# A minibinder for a Mesorhizobium RelE/ParE family toxin

The target, a type II toxin-antitoxin system RelE/ParE family toxin from an unclassified Mesorhizobium: MRLVWTTSAKQDLGEIVTYIWYDSPSAAKRIRERVEKTTRYLRSQPYMGRVGELPDTREAFVPPSYRIVYRISDGTVSILRVLHTSRQWPPGPDAPADESS

The starting binder, 92 residues long: MDEKLRKAIATLILSIIFDEAPDAAIKALKELIKLFKSGDIRKYADKMLALEDQVAEKMKNAPEEIRKLMRELYGILKKLKRERDRDRDRDR

Folding the sequences together gives this model.
Amino acid sequence: MRLVWTTSAKQDLGEIVTYIWYDSPSAAKRIRERVEKTTRYLRSQPYMGRVGELPDTREAFVPPSYRIVYRISDGTVSILRVLHTSRQWPPGPDAPADESS
Amino acid sequence: MDEKLRKAIATLILSIIFDEAPDAAIKALKELIKLFKSGDIRKYADKMLALEDQVAEKMKNAPEEIRKLMRELYGILKKLKRERDRDRDRDR
């Protein structure tokens, strides 16, 4: 299937990798590689993830602590978000814009 | 200072991962060159050198301007590392 990344998902991954990079460039590389590997697997096995909380979404686990939120539509796997497993998803109606502060 | 570095690094990492946004990659590389020439963020030179293989791999097919900027940046980083190592050995 075709694989696309939303702007939000790209930003999520960039923030995660950069945050880890400050402590450990090698750990940042490993997480980036695991996310990329998981998304390649989703292209061939798009229904491997669990049904997500939002309609028409699914979630795939990226060890040790991340998940990919994605959608399957019209022969395309759309990566919607990349999130730490402890982060609330979907956000509440009044989710804070700066929860990581 | 760390905010400018963080933004430039995040932009470069995204360009590596997605093979996209060459104008953004150019901007990030120029900002990194500027920051490392000023010396304000020299303590991050080793962490930036740790990215060198990933940057080089993803940039093999990049436009010539990006490749030139990459060579300039990593030349600066390697020179800073050599000078720092030499100065420590000759500490007065």

The site is mostly helical, running along target residues T7 to E36, with W5 contributed by a strand. The binder meets it with helix 1, the loop that follows, and helix 3. Every structure and every effect on binding described here is computed, and none is measured. Each variant is built on and compared with the current lead, initially the starting binder.

## The loop after helix 1 and its surroundings

Q: In your opinion, does E20L+M48K push the binder's affinity up or down?

A: Down, the prediction says. In the lead, the loop's E20 forms a salt bridge with target K10, and M48 in helix 3 grazes target W21. The variant removes the acid and puts a charge near that aromatic ring. It has no reliable placement on the target, and either substitution could be responsible.

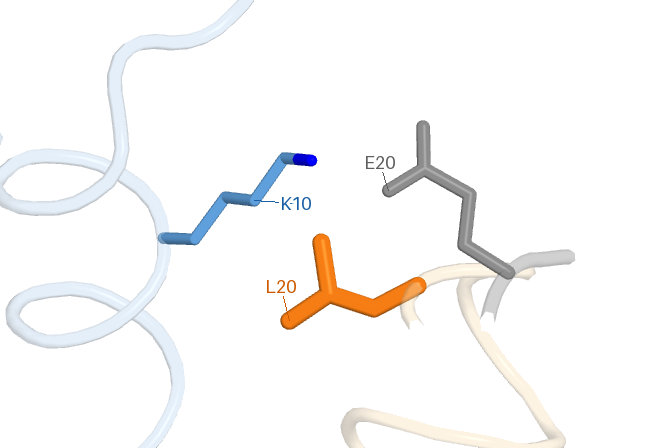
E20L beside target K10, with the variant overlaid on the earlier pose, the old side chain gray, the new one orange and target residues blue. Throughout, dashed lines are the polar contacts of just the one model drawn; a bond that most other predictions lack is treated as absent in the text.

Q: Does the F18R variant lose affinity for the target?

A: Yes, it is predicted to. Binder F18 rests against target W5, L13 and K10, whose long side chain also offers nonpolar surface. Arginine probably suits this greasy patch poorly and brings a positive charge toward the lysine. No convincing bound arrangement emerges.

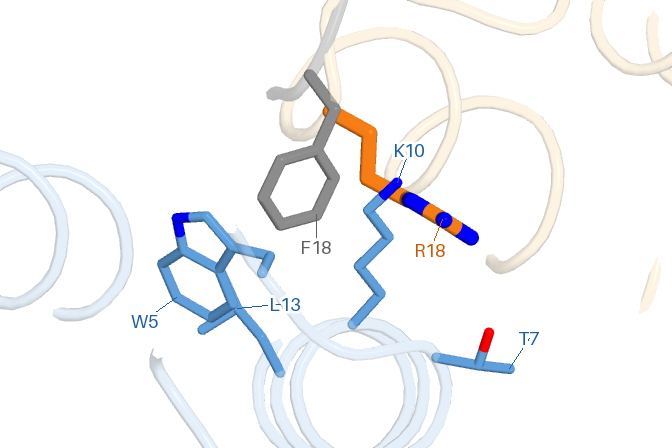
F18R overlaid on the earlier pose, with target W5, T7, K10 and L13.

Q: I17L+F18M would impair recognition of the target. True?

A: True, in the model. Binder I17, at the end of helix 1, lies against target L13 and R32, next to the patch under F18. Both replacements are hydrophobic, yet the docking becomes uncertain, which suggests that shape matters at one or both positions.

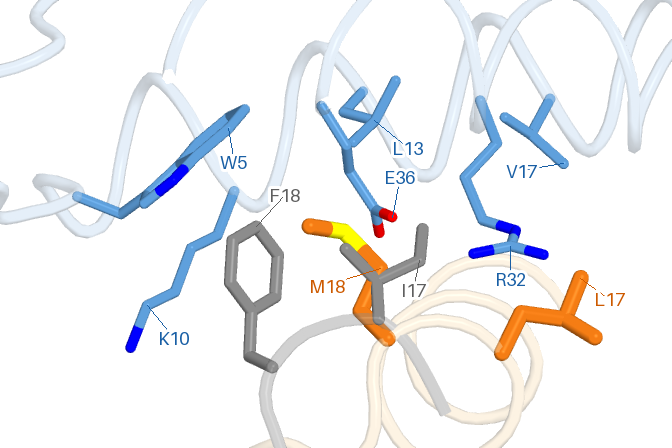
I17L+F18M with target W5, K10, L13, V17, R32 and E36.

## Helices 1 and 3 around target W21 and Y22

Q: Will I9P+E20Q let the binder engage the target more strongly?

A: No, the predicted engagement is weaker, with no dependable pose. Binder I9 sits against target T18 and W21 from within helix 1, where a proline would be expected to disrupt backbone hydrogen bonding. E20Q also removes the charge facing target K10, so the effects cannot be separated.

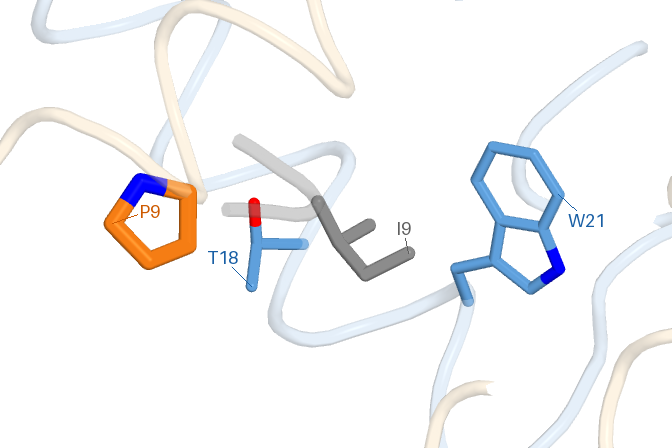
I9P with target T18 and W21.

Q: What would you expect from R6F+F18I?

A: Expect weaker binding, probably. Binder R6 in helix 1 lies against target Y22 and shares a backbone hydrogen bond with it. Phenylalanine changes that partner's shape and charge, while isoleucine at 18 takes the flat ring away from target W5. Either may explain why the model cannot settle on a complex.

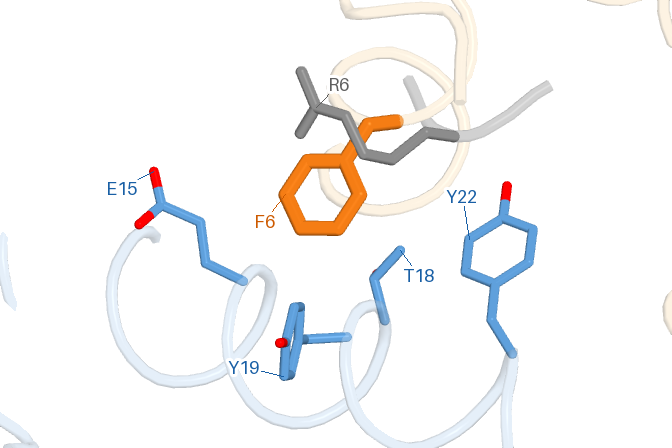
R6F with target E15, T18, Y19 and Y22.

Q: Which way do you think E20F+K47L moves affinity?

A: Downward, as computed. K47 in helix 3 lies against target W21 and P25 and makes hydrogen bonds involving the backbone at W21 and Y22. A leucine side chain cannot donate such bonds, and E20F gives up the salt bridge to target K10 as well. The resulting pose is too uncertain to interpret.

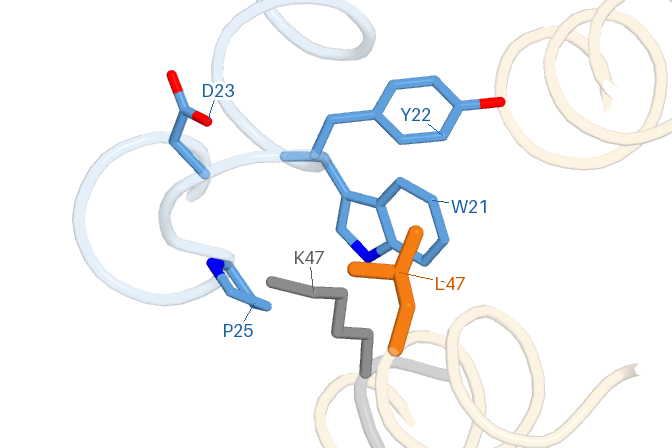
K47L overlaid on the earlier pose, with target W21, Y22, D23 and P25.

Q: Does I9H+Y44V cost the binder affinity?

A: Yes, a loss is predicted, and no trustworthy complex forms. Histidine puts a polar ring where binder I9 meets target T18 and W21. Valine shortens the helix 3 residue that leans on target Y22. Both plausibly erode the packing around these aromatic rings.

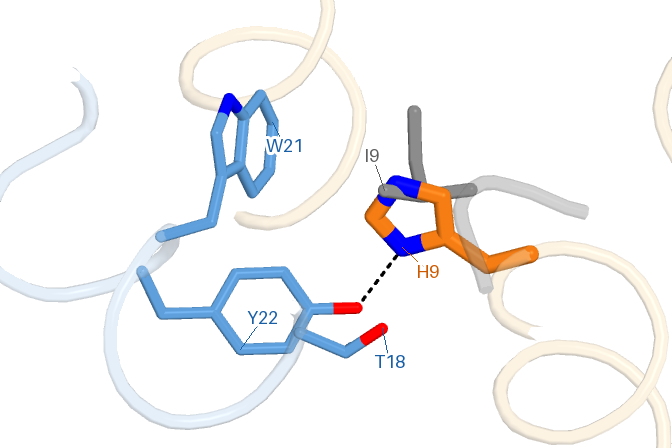
I9H with target T18, W21 and Y22.

Q: L51K would impair recognition. True?

A: True, according to the prediction. L51 in helix 3 only brushes target W21, so its contacts say little about why the pose becomes unreliable. Lysine may be unwelcome near target K29 and R30, or the leucine may support the binder's own fold. The starting design remains the current lead.

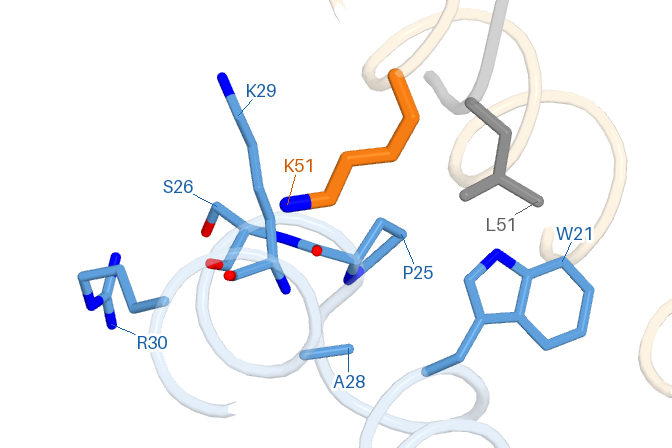
L51K overlaid on the earlier pose, with target W21, P25, S26, A28, K29 and R30.

## The middle of helix 1 and the target's charged flank

Q: Will A10T let the binder engage the target more strongly?

A: Yes, more strongly in the model. Binder A10 in helix 1 simply touches target T18. Threonine hydrogen-bonds to that residue and fits against target G14, while binder M48 now packs against target W21. A small side chain with a hydroxyl seems well matched to this spot, and the variant becomes the current lead.

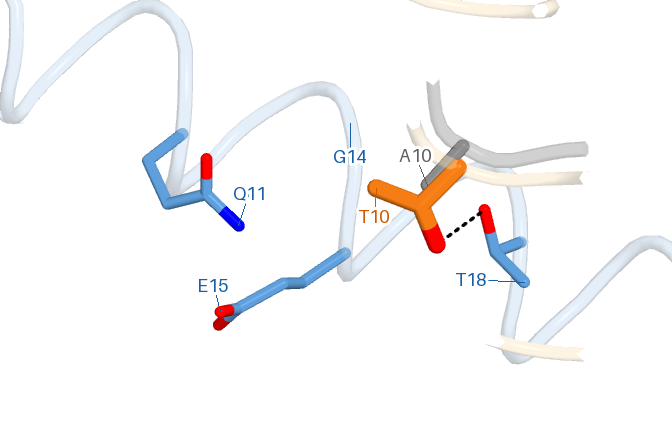
A10T with target Q11, G14, E15 and T18.

Q: What would you expect if A21P+Q54D were applied?

A: Expect stronger binding, probably. Q54 in helix 3 touches target K29 and hydrogen-bonds to R32, whereas aspartate forms salt bridges with both. That charge pairing is a plausible cause. Binder position 21 makes no lasting target contact before or after, although proline might stiffen the loop. Both substitutions are carried forward.

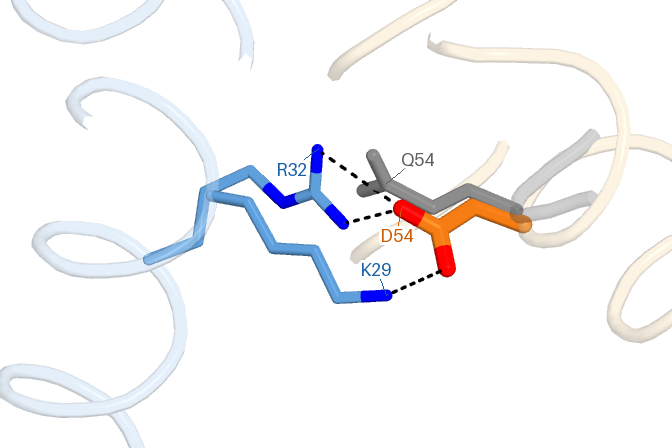
Q54D with target K29 and R32.

Q: Would you say L14Y+I16W sends affinity up or down?

A: Sharply down, by prediction. Binder L14 in helix 1 covers target K10 and G14, but tyrosine keeps only K10. Neighbouring I16 skims target R32, while tryptophan finds no stable partner, and binder D54 loses its salt bridge to R32. The added bulk may shift the binder out of register, though neither ring is tested alone.

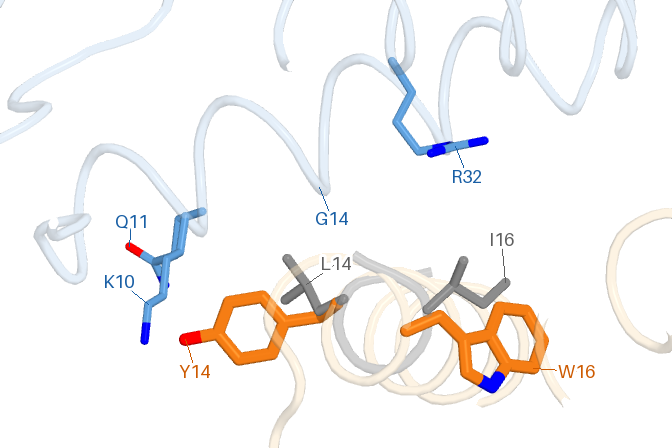
L14Y+I16W with target K10, Q11, G14 and R32.

Q: Does the I13F+E20V variant lose affinity?

A: No, it gains predicted affinity and becomes the current lead. Binder I13 in helix 1 contacts target V17 and T18, and phenylalanine keeps these while reaching W21, plausibly filling the hydrophobic surface better. Valine at 20 gives up the salt bridge to target K10, so that bridge appears dispensable here, and its loss may not explain the earlier declines.

Helix 3 adjusts too. Binder K47 gains a hydrogen bond to the backbone of target D23, and L51 moves from target W21 to P25. Binder D54 loses its bridge to target K29 and comes near the like-charged E33.

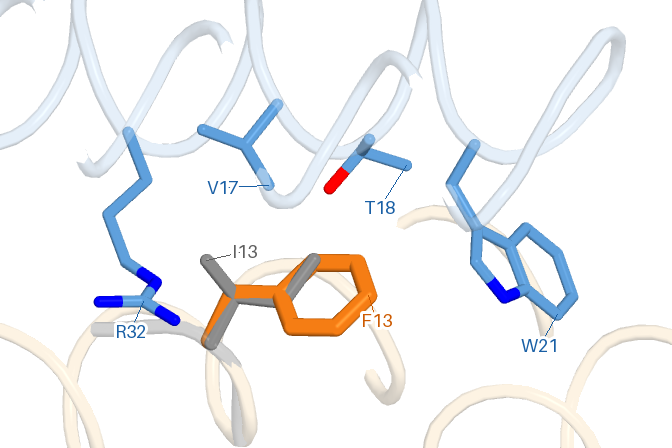
I13F with target V17, T18, W21 and R32.

Q: M1S+L14R would impair recognition. True?

A: Not true; recognition is predicted to improve. Arginine at binder position 14 keeps the contact with target K10 and trades G14 for Q11, to which it also hydrogen-bonds. A long, flexible side chain with a polar tip seems to suit this polar edge. Binder residue 1 has no persistent target contact in either form, making L14R the likelier cause. Both are kept.

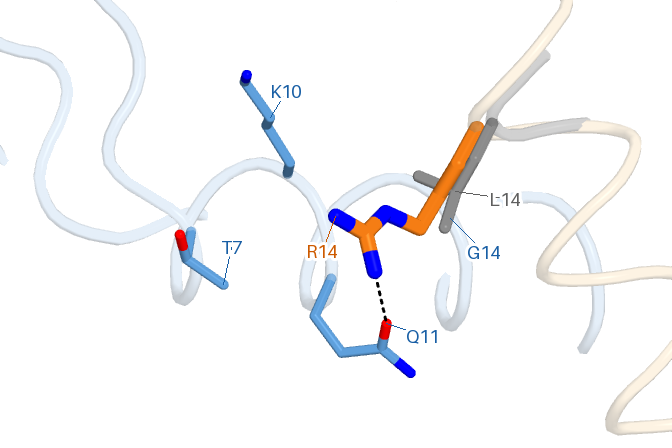
L14R with target T7, K10, Q11 and G14.

## The two ends of the interface

Q: Will L5F+I17V let the binder engage the target more strongly?

A: No, about as strongly in the model. Early in helix 1, phenylalanine meets target W21 and Y22 just as L5 does. Valine at 17 keeps target R32 but exchanges L13 for E36. Binder R6 loses its backbone hydrogen bond with target Y22, and I9 comes away from target T18 and W21. These shifts bring no clear net change, and the lead stays.

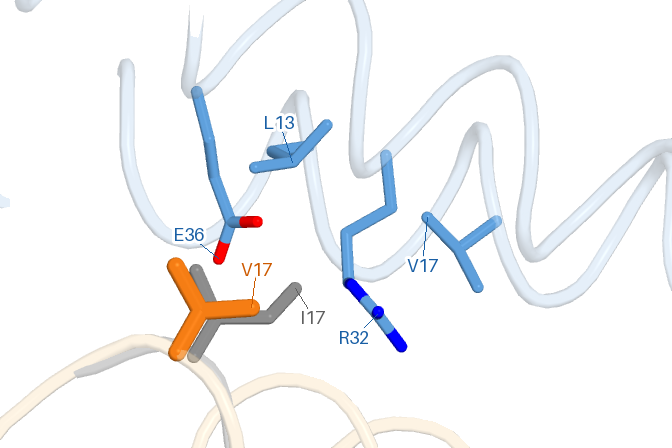
I17V with target L13, V17, R32 and E36.

Q: What would you expect from R14L+K47W?

A: Expect much weaker binding, likely, with no credible pose. Leucine at 14 cannot make the hydrogen bond to target Q11. Tryptophan replaces the lysine that lies against target W21, Y22 and P25 and bonds to the backbone of Y22 and D23. Earlier leads dock with L14, so K47W is the stronger suspect, though it is not isolated.

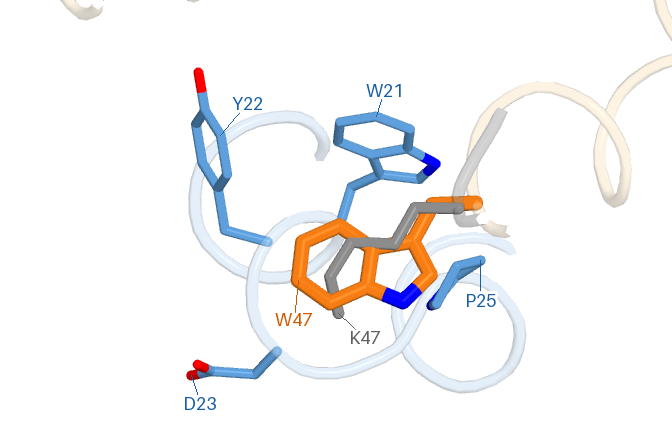
K47W with target W21, Y22, D23 and P25.

Q: What is your view of F18Y: affinity up or down?

A: Far down, the model predicts. Tyrosine at this loop position still touches target W5 and K10 but loses L13. The only addition is a hydroxyl, which may be costly to bury or may push the ring out of place. Together with the other replacements here, this suggests a close-fitting site for a nonpolar ring.

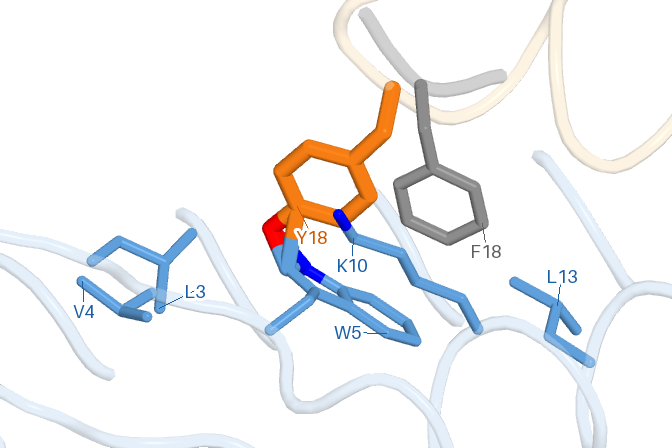
F18Y with target L3, V4, W5, K10 and L13.

## What this target wants

The best design carries M1S+A10T+I13F+L14R+E20V+A21P+Q54D. Its interface is modelled with confidence, and its predicted binding is far better than that of the start.

Its sequence: SDEKLRKAITTLFRSIIFDVPPDAAIKALKELIKLFKSGDIRKYADKMLALEDDVAEKMKNAPEEIRKLMRELYGILKKLKRERDRDRDRDR

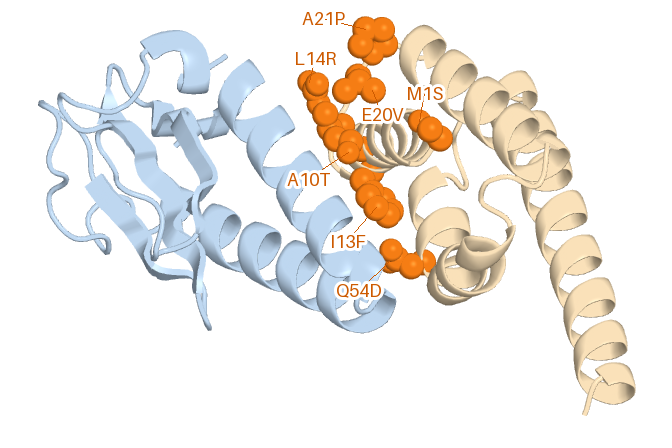
The final complex, with the target pale blue, the binder pale orange and side chains that differ from the start as orange spheres.

The predictions favor a hydrophobic face on helix 1 and its loop. Binder I9 and F13 cover target T18 and W21, while I17 lies against target L13 and R32, and F18 against target W5, K10 and L13. Binder L5, R6, Y44 and M48 complete the packing around target W21 and Y22.

Polar side chains are favored where they have partners. These are a small hydroxyl at binder 10 for target T18, arginine at 14 for target Q11, lysine at 47 for the target backbone at Y22 and D23, and an acid at 54 for target R32. Binder K58 adds a salt bridge to target E36, while an acid at binder 20 appears optional.

The clearest things to avoid, because each is tested alone, are arginine or tyrosine at binder 18 and lysine at 51. Paired substitutions also argue, less firmly, against proline or histidine at 9, large rings at 14 and 16, and hydrophobic replacements for K47.